The site on this target, a response regulator receiver domain from Gulbenkiania, poses a mixed chemical problem. Leucine, isoleucine and methionine side chains lie among many acidic groups and a few basic ones, so a binder has to cover nonpolar surface while accommodating the charges around it. All structures and binding outcomes described here are computer predictions, not measurements.

Target sequence: MSGWSGDGNTGMREEHTLRGASILVVDDDLDILELHKSVLEMEGYAVHTAASGSRALQVLDDIETPDLILLDFRMYDMTGVDFLARLEAEHPQLLDQTPVVFLTGMDSVPPSRAAGFIRKLTDLDRFIELVHEYASRRH

The starting binder is an 85-residue minibinder that meets the target through its first and third helices: SVEEPKFLRDVVKIQLQIVQKFTSKQVEEMIAASEEMVKALEGLRADPVLNLMYKPAKNLLLVSKFIRKEKRRFLEETGEDPDLQ

Folding the sequences together gives this model.
């Protein structure tokens, strides 16, 4: 675990440098969207939400490119893999710049261009750590 | 103020830890109870003291619905009883 480097100021400076980074959360369950939005805003992120894959693609046309996309793997009308295929077709350079990370309850997901996945049963501290790590990768 | 986001995050962490250990029946009971609490607090948000309770109550409701959904998905995906995990 390297979230704390042993210097009292280093961890706080890292958190401050990510203040205002932006995340798009995609999930067809409105309560789950609100929970993720609430938790991520508590951490200082700017959060956009979309309740479907189609809505997420529209949101991406209207906002600055987010630093991270968190995508429910299993949505009512399409899978996360189906969404990635649409995203690649409609925003072909986005995946080179922005990590897309699946949210899932399983140990694995099918192969895709996603940067990885976060198991939903991961504790809150671990969830936040992984989000921070993925959001920091954007160029 | 500045400490409020950390307080709310710590509360959500505890809520997840507790509700994660509930059975499906207990989760349903928590959803019902937290829905009633949110409704009661909705009309009281102008009171600065009672308003402090609104966000924790709402988060408990959302956490409980999240855990219910995860238990339902576990059953759906594995065929196993999520309450025995």

Each design is compared with its parent, the best binder up to that point. Replacements are always in the binder.

## Design 1: Val63Ile

Val63, in helix 3, rests against target Leu35. With isoleucine there, predicted binding is essentially unchanged, and the parent stays. Ile63 makes the same contact, so the position appears to accept an extra methylene group without profiting from it.

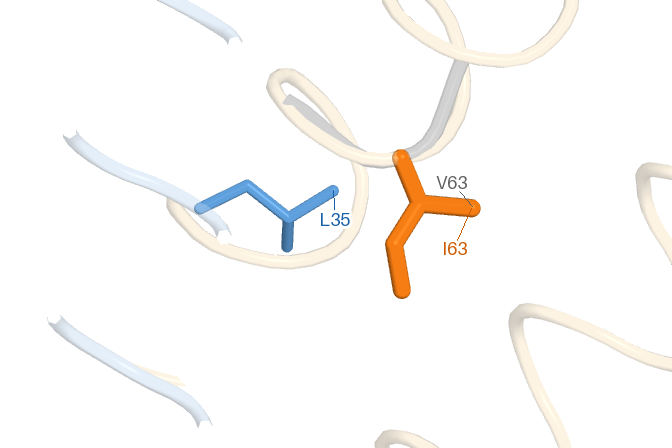
Val63Ile beside target Leu35, with the old side chain in gray, the new one in orange and target residues in blue. Dashes in these pictures mark polar contacts in a single prediction; only those that persist from model to model count as bonds in the text.

## Design 2: Lys65Pro

Lys65, also in helix 3, forms a salt bridge with target Asp31. Proline is computed to be highly unfavorable and is discarded. No reliable binding arrangement emerges. Proline removes the charge and lacks the backbone NH needed for helical hydrogen bonding, so it probably disturbs the helix as well.

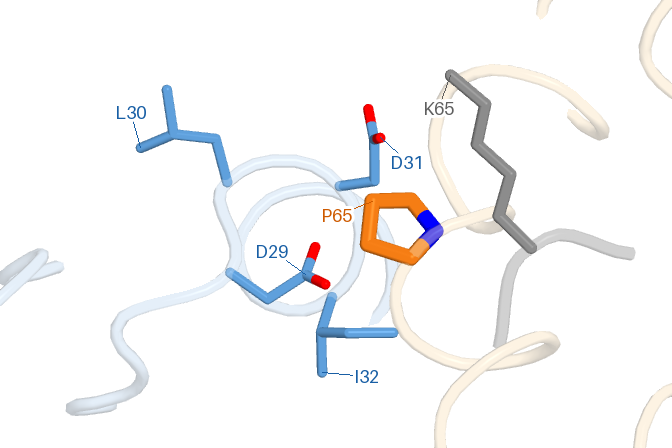
Lys65Pro, overlaid on the parent's pose, near target Asp29, Leu30, Asp31 and Ile32.

## Design 3: Gln20Met and Phe66Lys

Gln20 in helix 1 has no consistent partner, whereas Phe66 in helix 3 covers target Ile32 and Leu35. Predicted binding is much weaker, and neither replacement is kept. The binder cannot be placed with confidence. Exchanging an aromatic ring for a charge over nonpolar surface is the likelier cause, although the two changes are not separated.

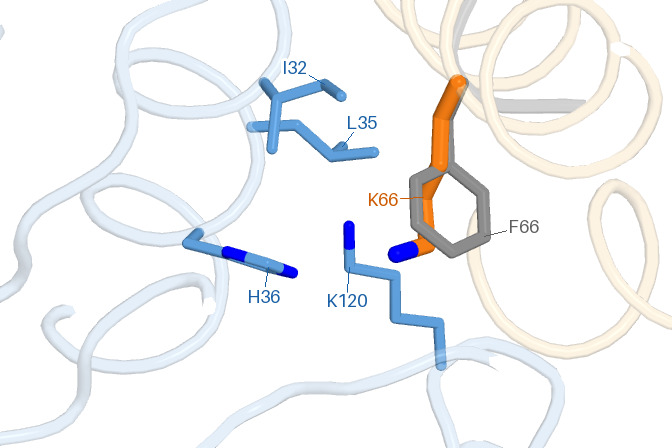
Phe66Lys with target Ile32, Leu35, His36 and Lys120.

## Design 4: Lys69Met

Lys69 in helix 3 lies along target Asp29 and Ile32 and pairs its charge with Asp29. Methionine makes predicted binding weaker, so lysine remains. Met69 touches both residues but cannot form the salt bridge, which suggests that the charge matters beside this acidic loop.

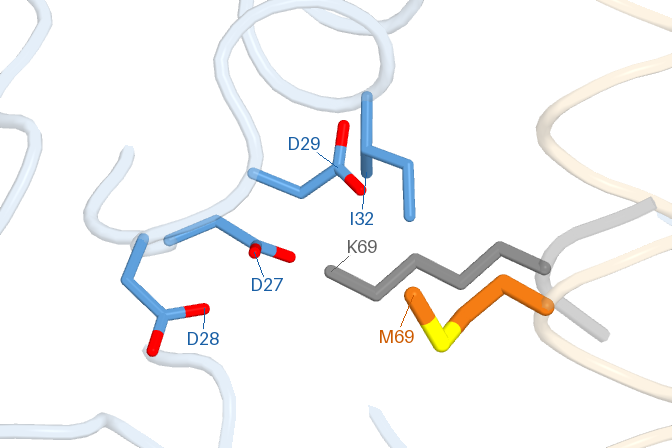
Lys69Met near target Asp27, Asp28, Asp29 and Ile32.

## Design 5: Pro5Lys and Glu77Ala

Pro5 in helix 1 touches target Met42, while Glu77 in helix 3 forms a salt bridge with target Arg74 and contacts Met106. The pair leaves predicted binding about level and is not adopted. Lys5 still reaches Met42, but Ala77 loses the bridge and only grazes Met106. That bridge may be dispensable, unless Lys5 offsets its loss.

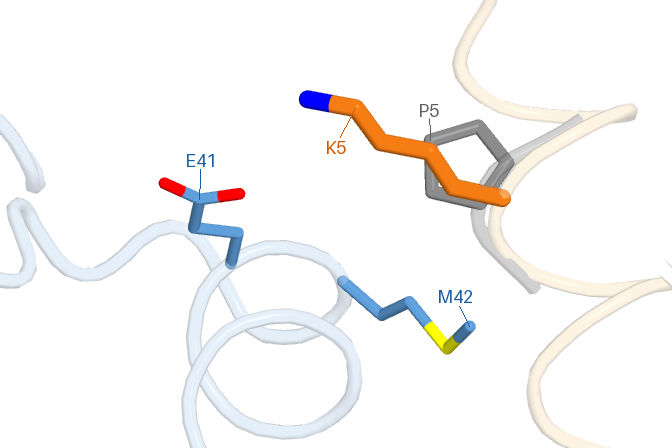
Pro5Lys beside target Glu41 and Met42.

## Design 6: Glu70Ile

Glu70 in helix 3 makes a salt bridge with target Lys120. Isoleucine is computed to be unfavorable, and the parent stands. Ile70 touches target Lys120 and Leu121, but the binder moves, and its Arg9 and Val12 lose contact with target Ile128 and Leu124, respectively. The added nonpolar contact seems not to repay the lost charge and altered seating.

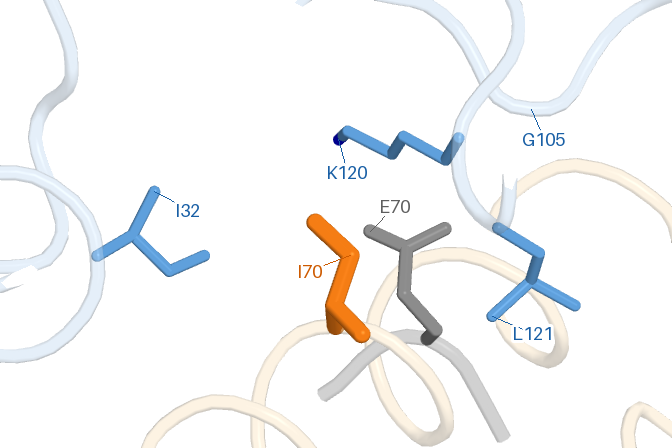
Glu70Ile with target Ile32, Gly105, Lys120 and Leu121.

## Design 7: Arg9Gln and Arg73Met

Arg9 in helix 1 pairs with target Glu43 and lies against Leu124 and Ile128. Arg73 in helix 3 pairs with target Asp72 and hydrogen-bonds to the backbone of Arg74. Predicted binding is weaker without these arginines, and both are retained. The binder repositions, with Gln9 skimming target Met42 and Met73 meeting target Lys120. Both salt bridges disappear, so either replacement could be responsible.

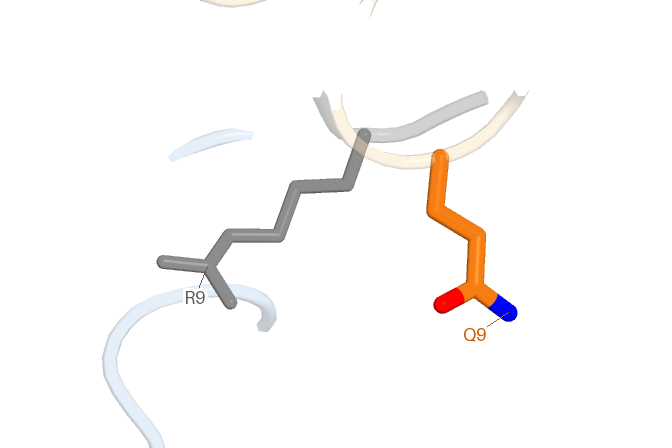
Arg9Gln, with the parent binder overlaid on the new pose and no target residue near enough to draw.

## Design 8: Leu16Val and Glu70Lys

Leu16 in helix 1 contacts target Leu124, and Glu70 pairs with target Lys120. Together the replacements are computed to be very unfavorable and are dropped. The prediction settles on no dependable pose. Lys70 would plausibly repel target Lys120, though the shorter Val16 may also contribute.

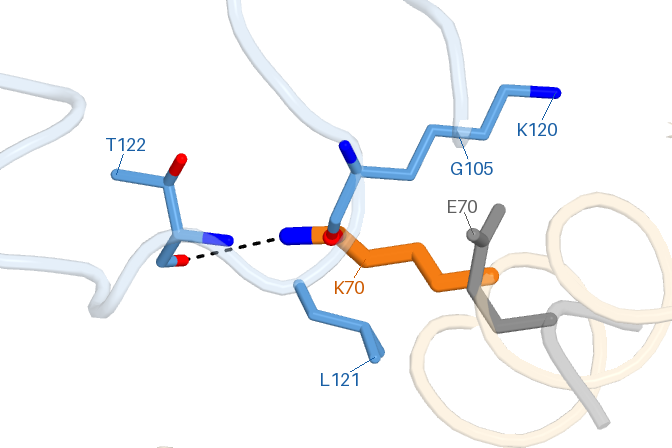
Glu70Lys near target Gly105, Lys120, Leu121 and Thr122.

## Design 9: Ser24Thr

Ser24, in helix 2, makes no lasting contact with the target. Threonine has no appreciable effect on predicted binding, and serine stays. Thr24 is likewise outside the interface, which probably explains the indifference.

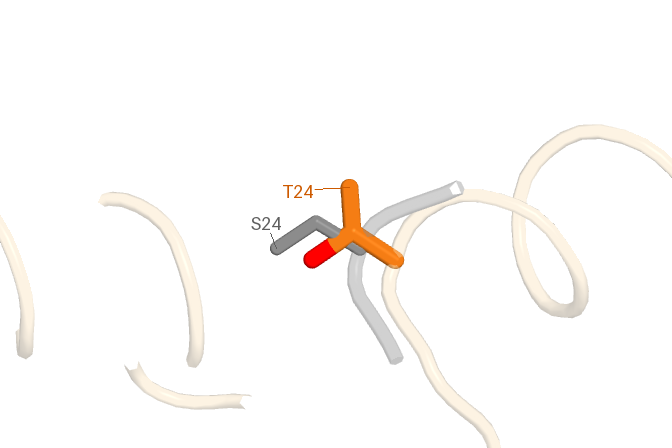
Ser24Thr, with no target residue close enough to show.

## Design 10: Arg9Ser

Arg9, which spans target Glu43, Leu124 and Ile128, is now replaced alone. Predicted binding weakens, and the parent is kept. Ser9 only brushes target Met42, and the binder slides so that its Val12, Leu62 and Val63 lose contacts. Arginine's length and charge appear to hold both helices in register, and its loss alone could account for design 7.

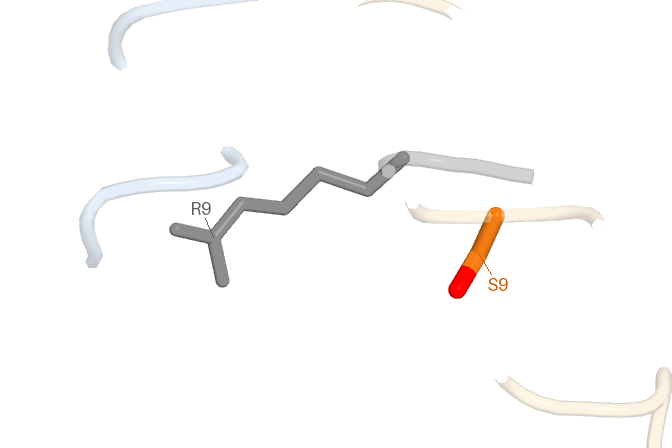
Arg9Ser, with the parent binder superimposed on the new pose and no target residue within drawing range.

## Design 11: Leu62Ile and Lys65Arg

In helix 3, Leu62 sits against target Asp31, Glu34 and Leu35, while Lys65 pairs with Asp31. The result is far weaker predicted binding, and neither change is carried forward. The binder is displaced, and neither new residue holds a contact. Both replacements are conservative, so side-chain shape seems to matter here, though the fault cannot be assigned to one.

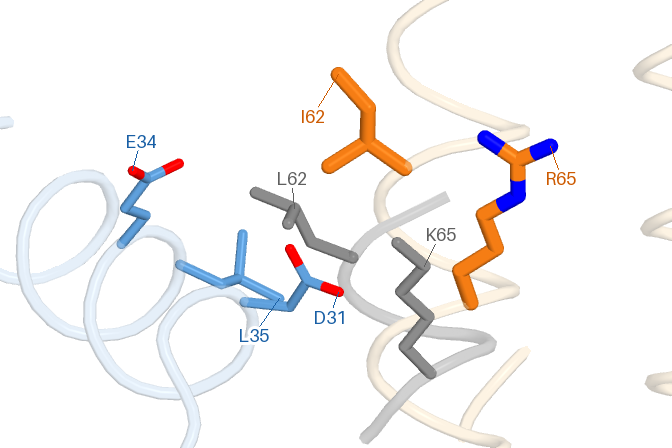
Leu62Ile and Lys65Arg with target Asp31, Glu34 and Leu35.

## Design 12: Leu62His

Only Leu62 changes this time, at its contact with target Asp31, Glu34 and Leu35. Histidine is computed to be strongly unfavorable, so leucine stays. His62 keeps the last two contacts but loses Asp31, and binder Glu77 loses its bridge to target Arg74. A flat, polar ring probably fits against target Leu35 less well than leucine does.

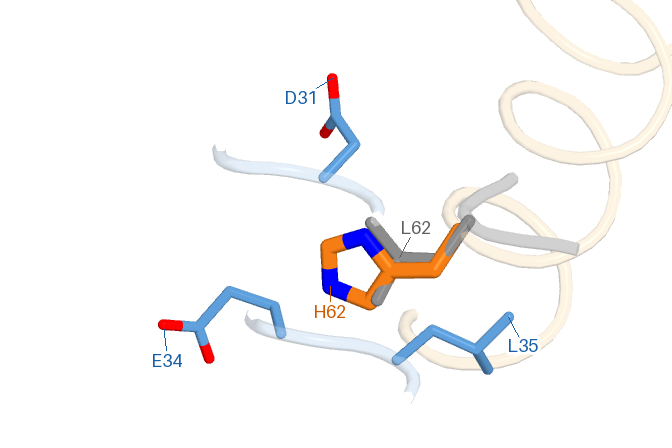
Leu62His against target Asp31, Glu34 and Leu35.

## Design 13: Pro5Asp and Arg73Glu

Pro5 touches target Met42, and Arg73 engages target Asp72 and the Arg74 backbone. Predicted binding is stronger, and this design becomes the parent. Asp5 keeps the Met42 contact, while Glu73 gives up both polar interactions and lightly touches target Arg74. Binder Leu16 gains contact with target Thr122. These contacts do not explain the gain. An acid at 73 may suit the nearby target Arg74 and Lys120, but neither replacement can be credited alone.

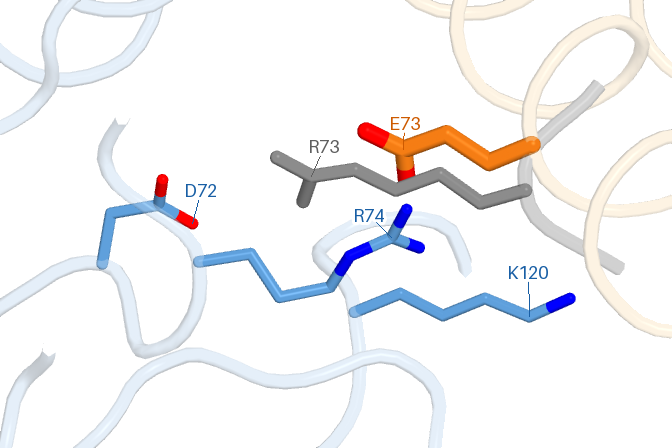
Arg73Glu among target Asp72, Arg74 and Lys120.

## Design 14: Val12Tyr and Leu62Arg

Val12 in helix 1 meets target Leu124, and Leu62 meets target Asp31, Glu34 and Leu35. This combination sharply weakens predicted binding and is set aside. Tyr12 extends to target Leu35 and Val39, but binder positions 62 and 63 both lose Leu35. Tyrosine may crowd helix 3 away, or arginine may be a poor substitute for leucine's nonpolar tip.

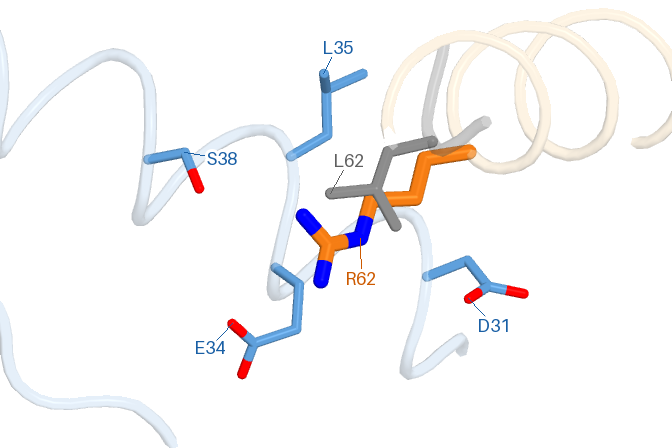
Leu62Arg with target Asp31, Glu34, Leu35 and Ser38.

## Design 15: Glu70Pro and Glu73Leu

In the current parent, Glu70 lies against target Lys120 and Glu73 grazes target Arg74. Predicted binding is much weaker, and both glutamates stay. No trustworthy complex is obtained. Proline probably distorts helix 3, and removing two acids beside basic target residues may add to the cost.

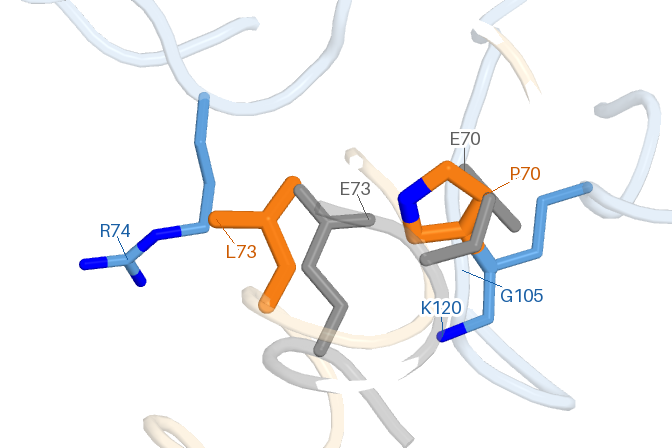
Glu70Pro and Glu73Leu near target Arg74, Gly105 and Lys120.

## Design 16: Arg9Asn and Lys58His

Arg9 pairs with target Glu43 and touches Ile128, while Lys58 in helix 3 pairs with target Glu34. The two replacements are computed to be highly unfavorable and are not kept. Asn9 contacts target Met42 instead, His58 scarcely reaches Glu34, and the binder moves, as it does whenever Arg9 is replaced. The loss of two salt bridges is a plausible cause, with each one's share unknown.

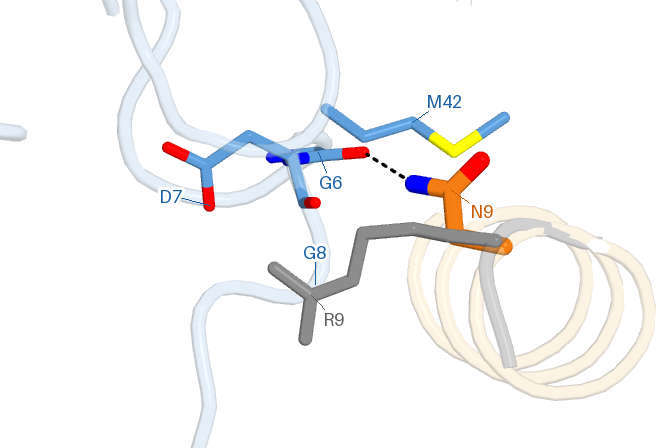
Arg9Asn, with the parent binder overlaid on the new pose, near target Gly6, Asp7, Gly8 and Met42.

## Design 17: Asp5Asn and Leu62Tyr

Asp5 touches target Met42, and Leu62 covers target Asp31, Glu34 and Leu35. Predicted binding falls steeply, leaving the parent in place. Tyr62 retains all three partners and Asn5 adds a hydrogen bond to the Met42 backbone, so the contacts offer no explanation. Position 62 is the main suspect, since every design that changes it fares poorly, but Asn5 is not excluded.

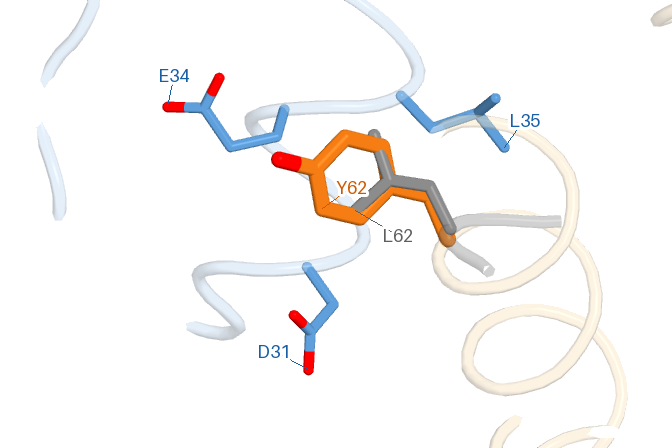
Leu62Tyr beside target Asp31, Glu34 and Leu35.

## Design 18: Asn59Leu

Asn59 in helix 3 makes only glancing contact with target Ser38 and Met42. Leucine is computed to be favorable, and this design becomes the parent. Leu59 settles against Met42, and binder Glu73 gains a salt bridge with target Lys120. The likely benefit is that a nonpolar side chain covers the methionine better than a polar amide does.

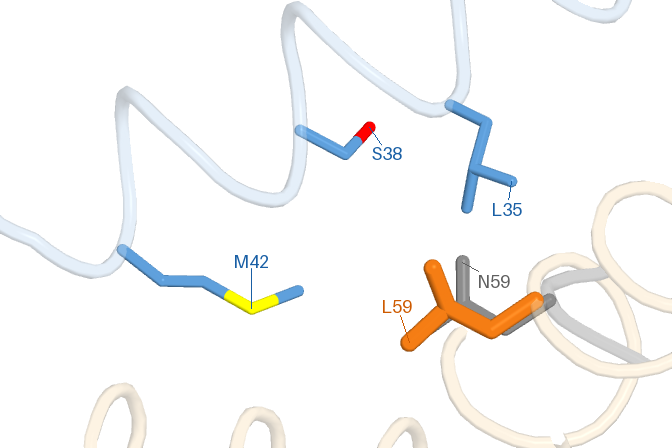
Asn59Leu with target Leu35, Ser38 and Met42.

## Design 19: Glu3Ala

Glu3, early in helix 1, has no regular target partner. Predicted binding is about the same with alanine, so glutamate remains. Ala3 makes no steady contact either, suggesting that this position contributes little.

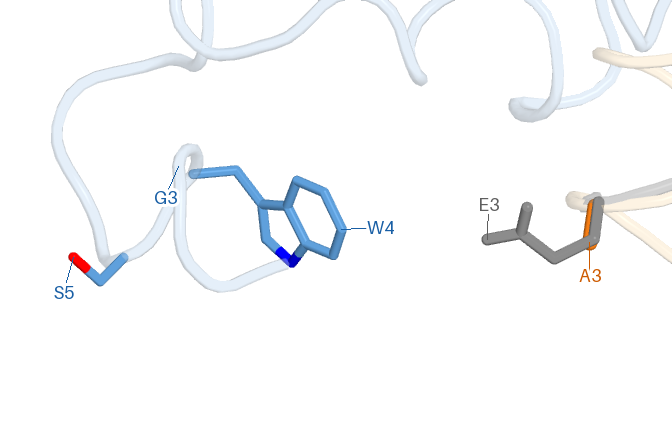
Glu3Ala near target Gly3, Trp4 and Ser5.

## The resulting binder

Design 18 is the best overall, carrying Pro5Asp, Asn59Leu and Arg73Glu. Its predicted binding is stronger than that of the starting binder, and its interface is modelled with confidence.

Final sequence: SVEEDKFLRDVVKIQLQIVQKFTSKQVEEMIAASEEMVKALEGLRADPVLNLMYKPAKLLLLVSKFIRKEKREFLEETGEDPDLQ

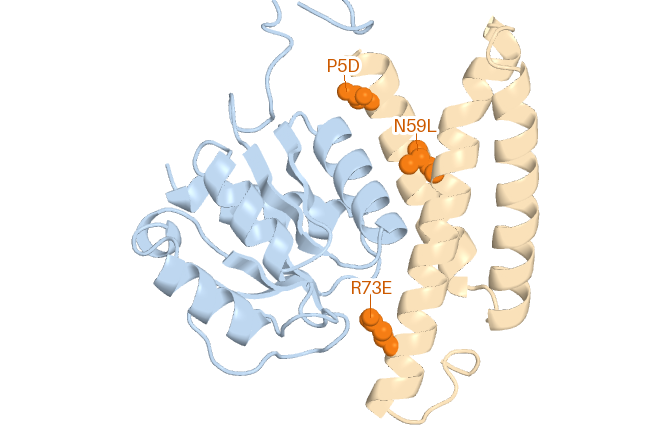
The final complex, with the target in pale blue, the binder in pale orange and side chains that differ from the start as orange spheres.

## What the target wants

The predictions favor a nonpolar center on binder helix 3, with Leu59 against target Met42, Leu62 and Val63 against target Leu35, and Phe66 over target Ile32 and Leu35. Position 63 also accepts isoleucine, whereas nothing tried matches leucine at 62. From helix 1, binder Leu8 and Val12 cover target Met42 and Leu124, respectively.

Around this center, they favor complementary charges. Single replacements support a long basic side chain at binder position 9 for target Glu43, a lysine at 69 for the target's Asp27 to Asp29 stretch, and an acid at 70 for target Lys120. Binder Lys13, Lys65 and Glu73 also pair with target Asp125, Asp31 and Lys120, though their charges are not tested in isolation. Binder positions 3, 24 and possibly 77 appear more tolerant.

The predictions argue against proline within helix 3, shorter neutral residues at 9, and polar or bulky residues at 62. Lysine at 66 or 70 is also suspect, although each is tested only alongside another replacement.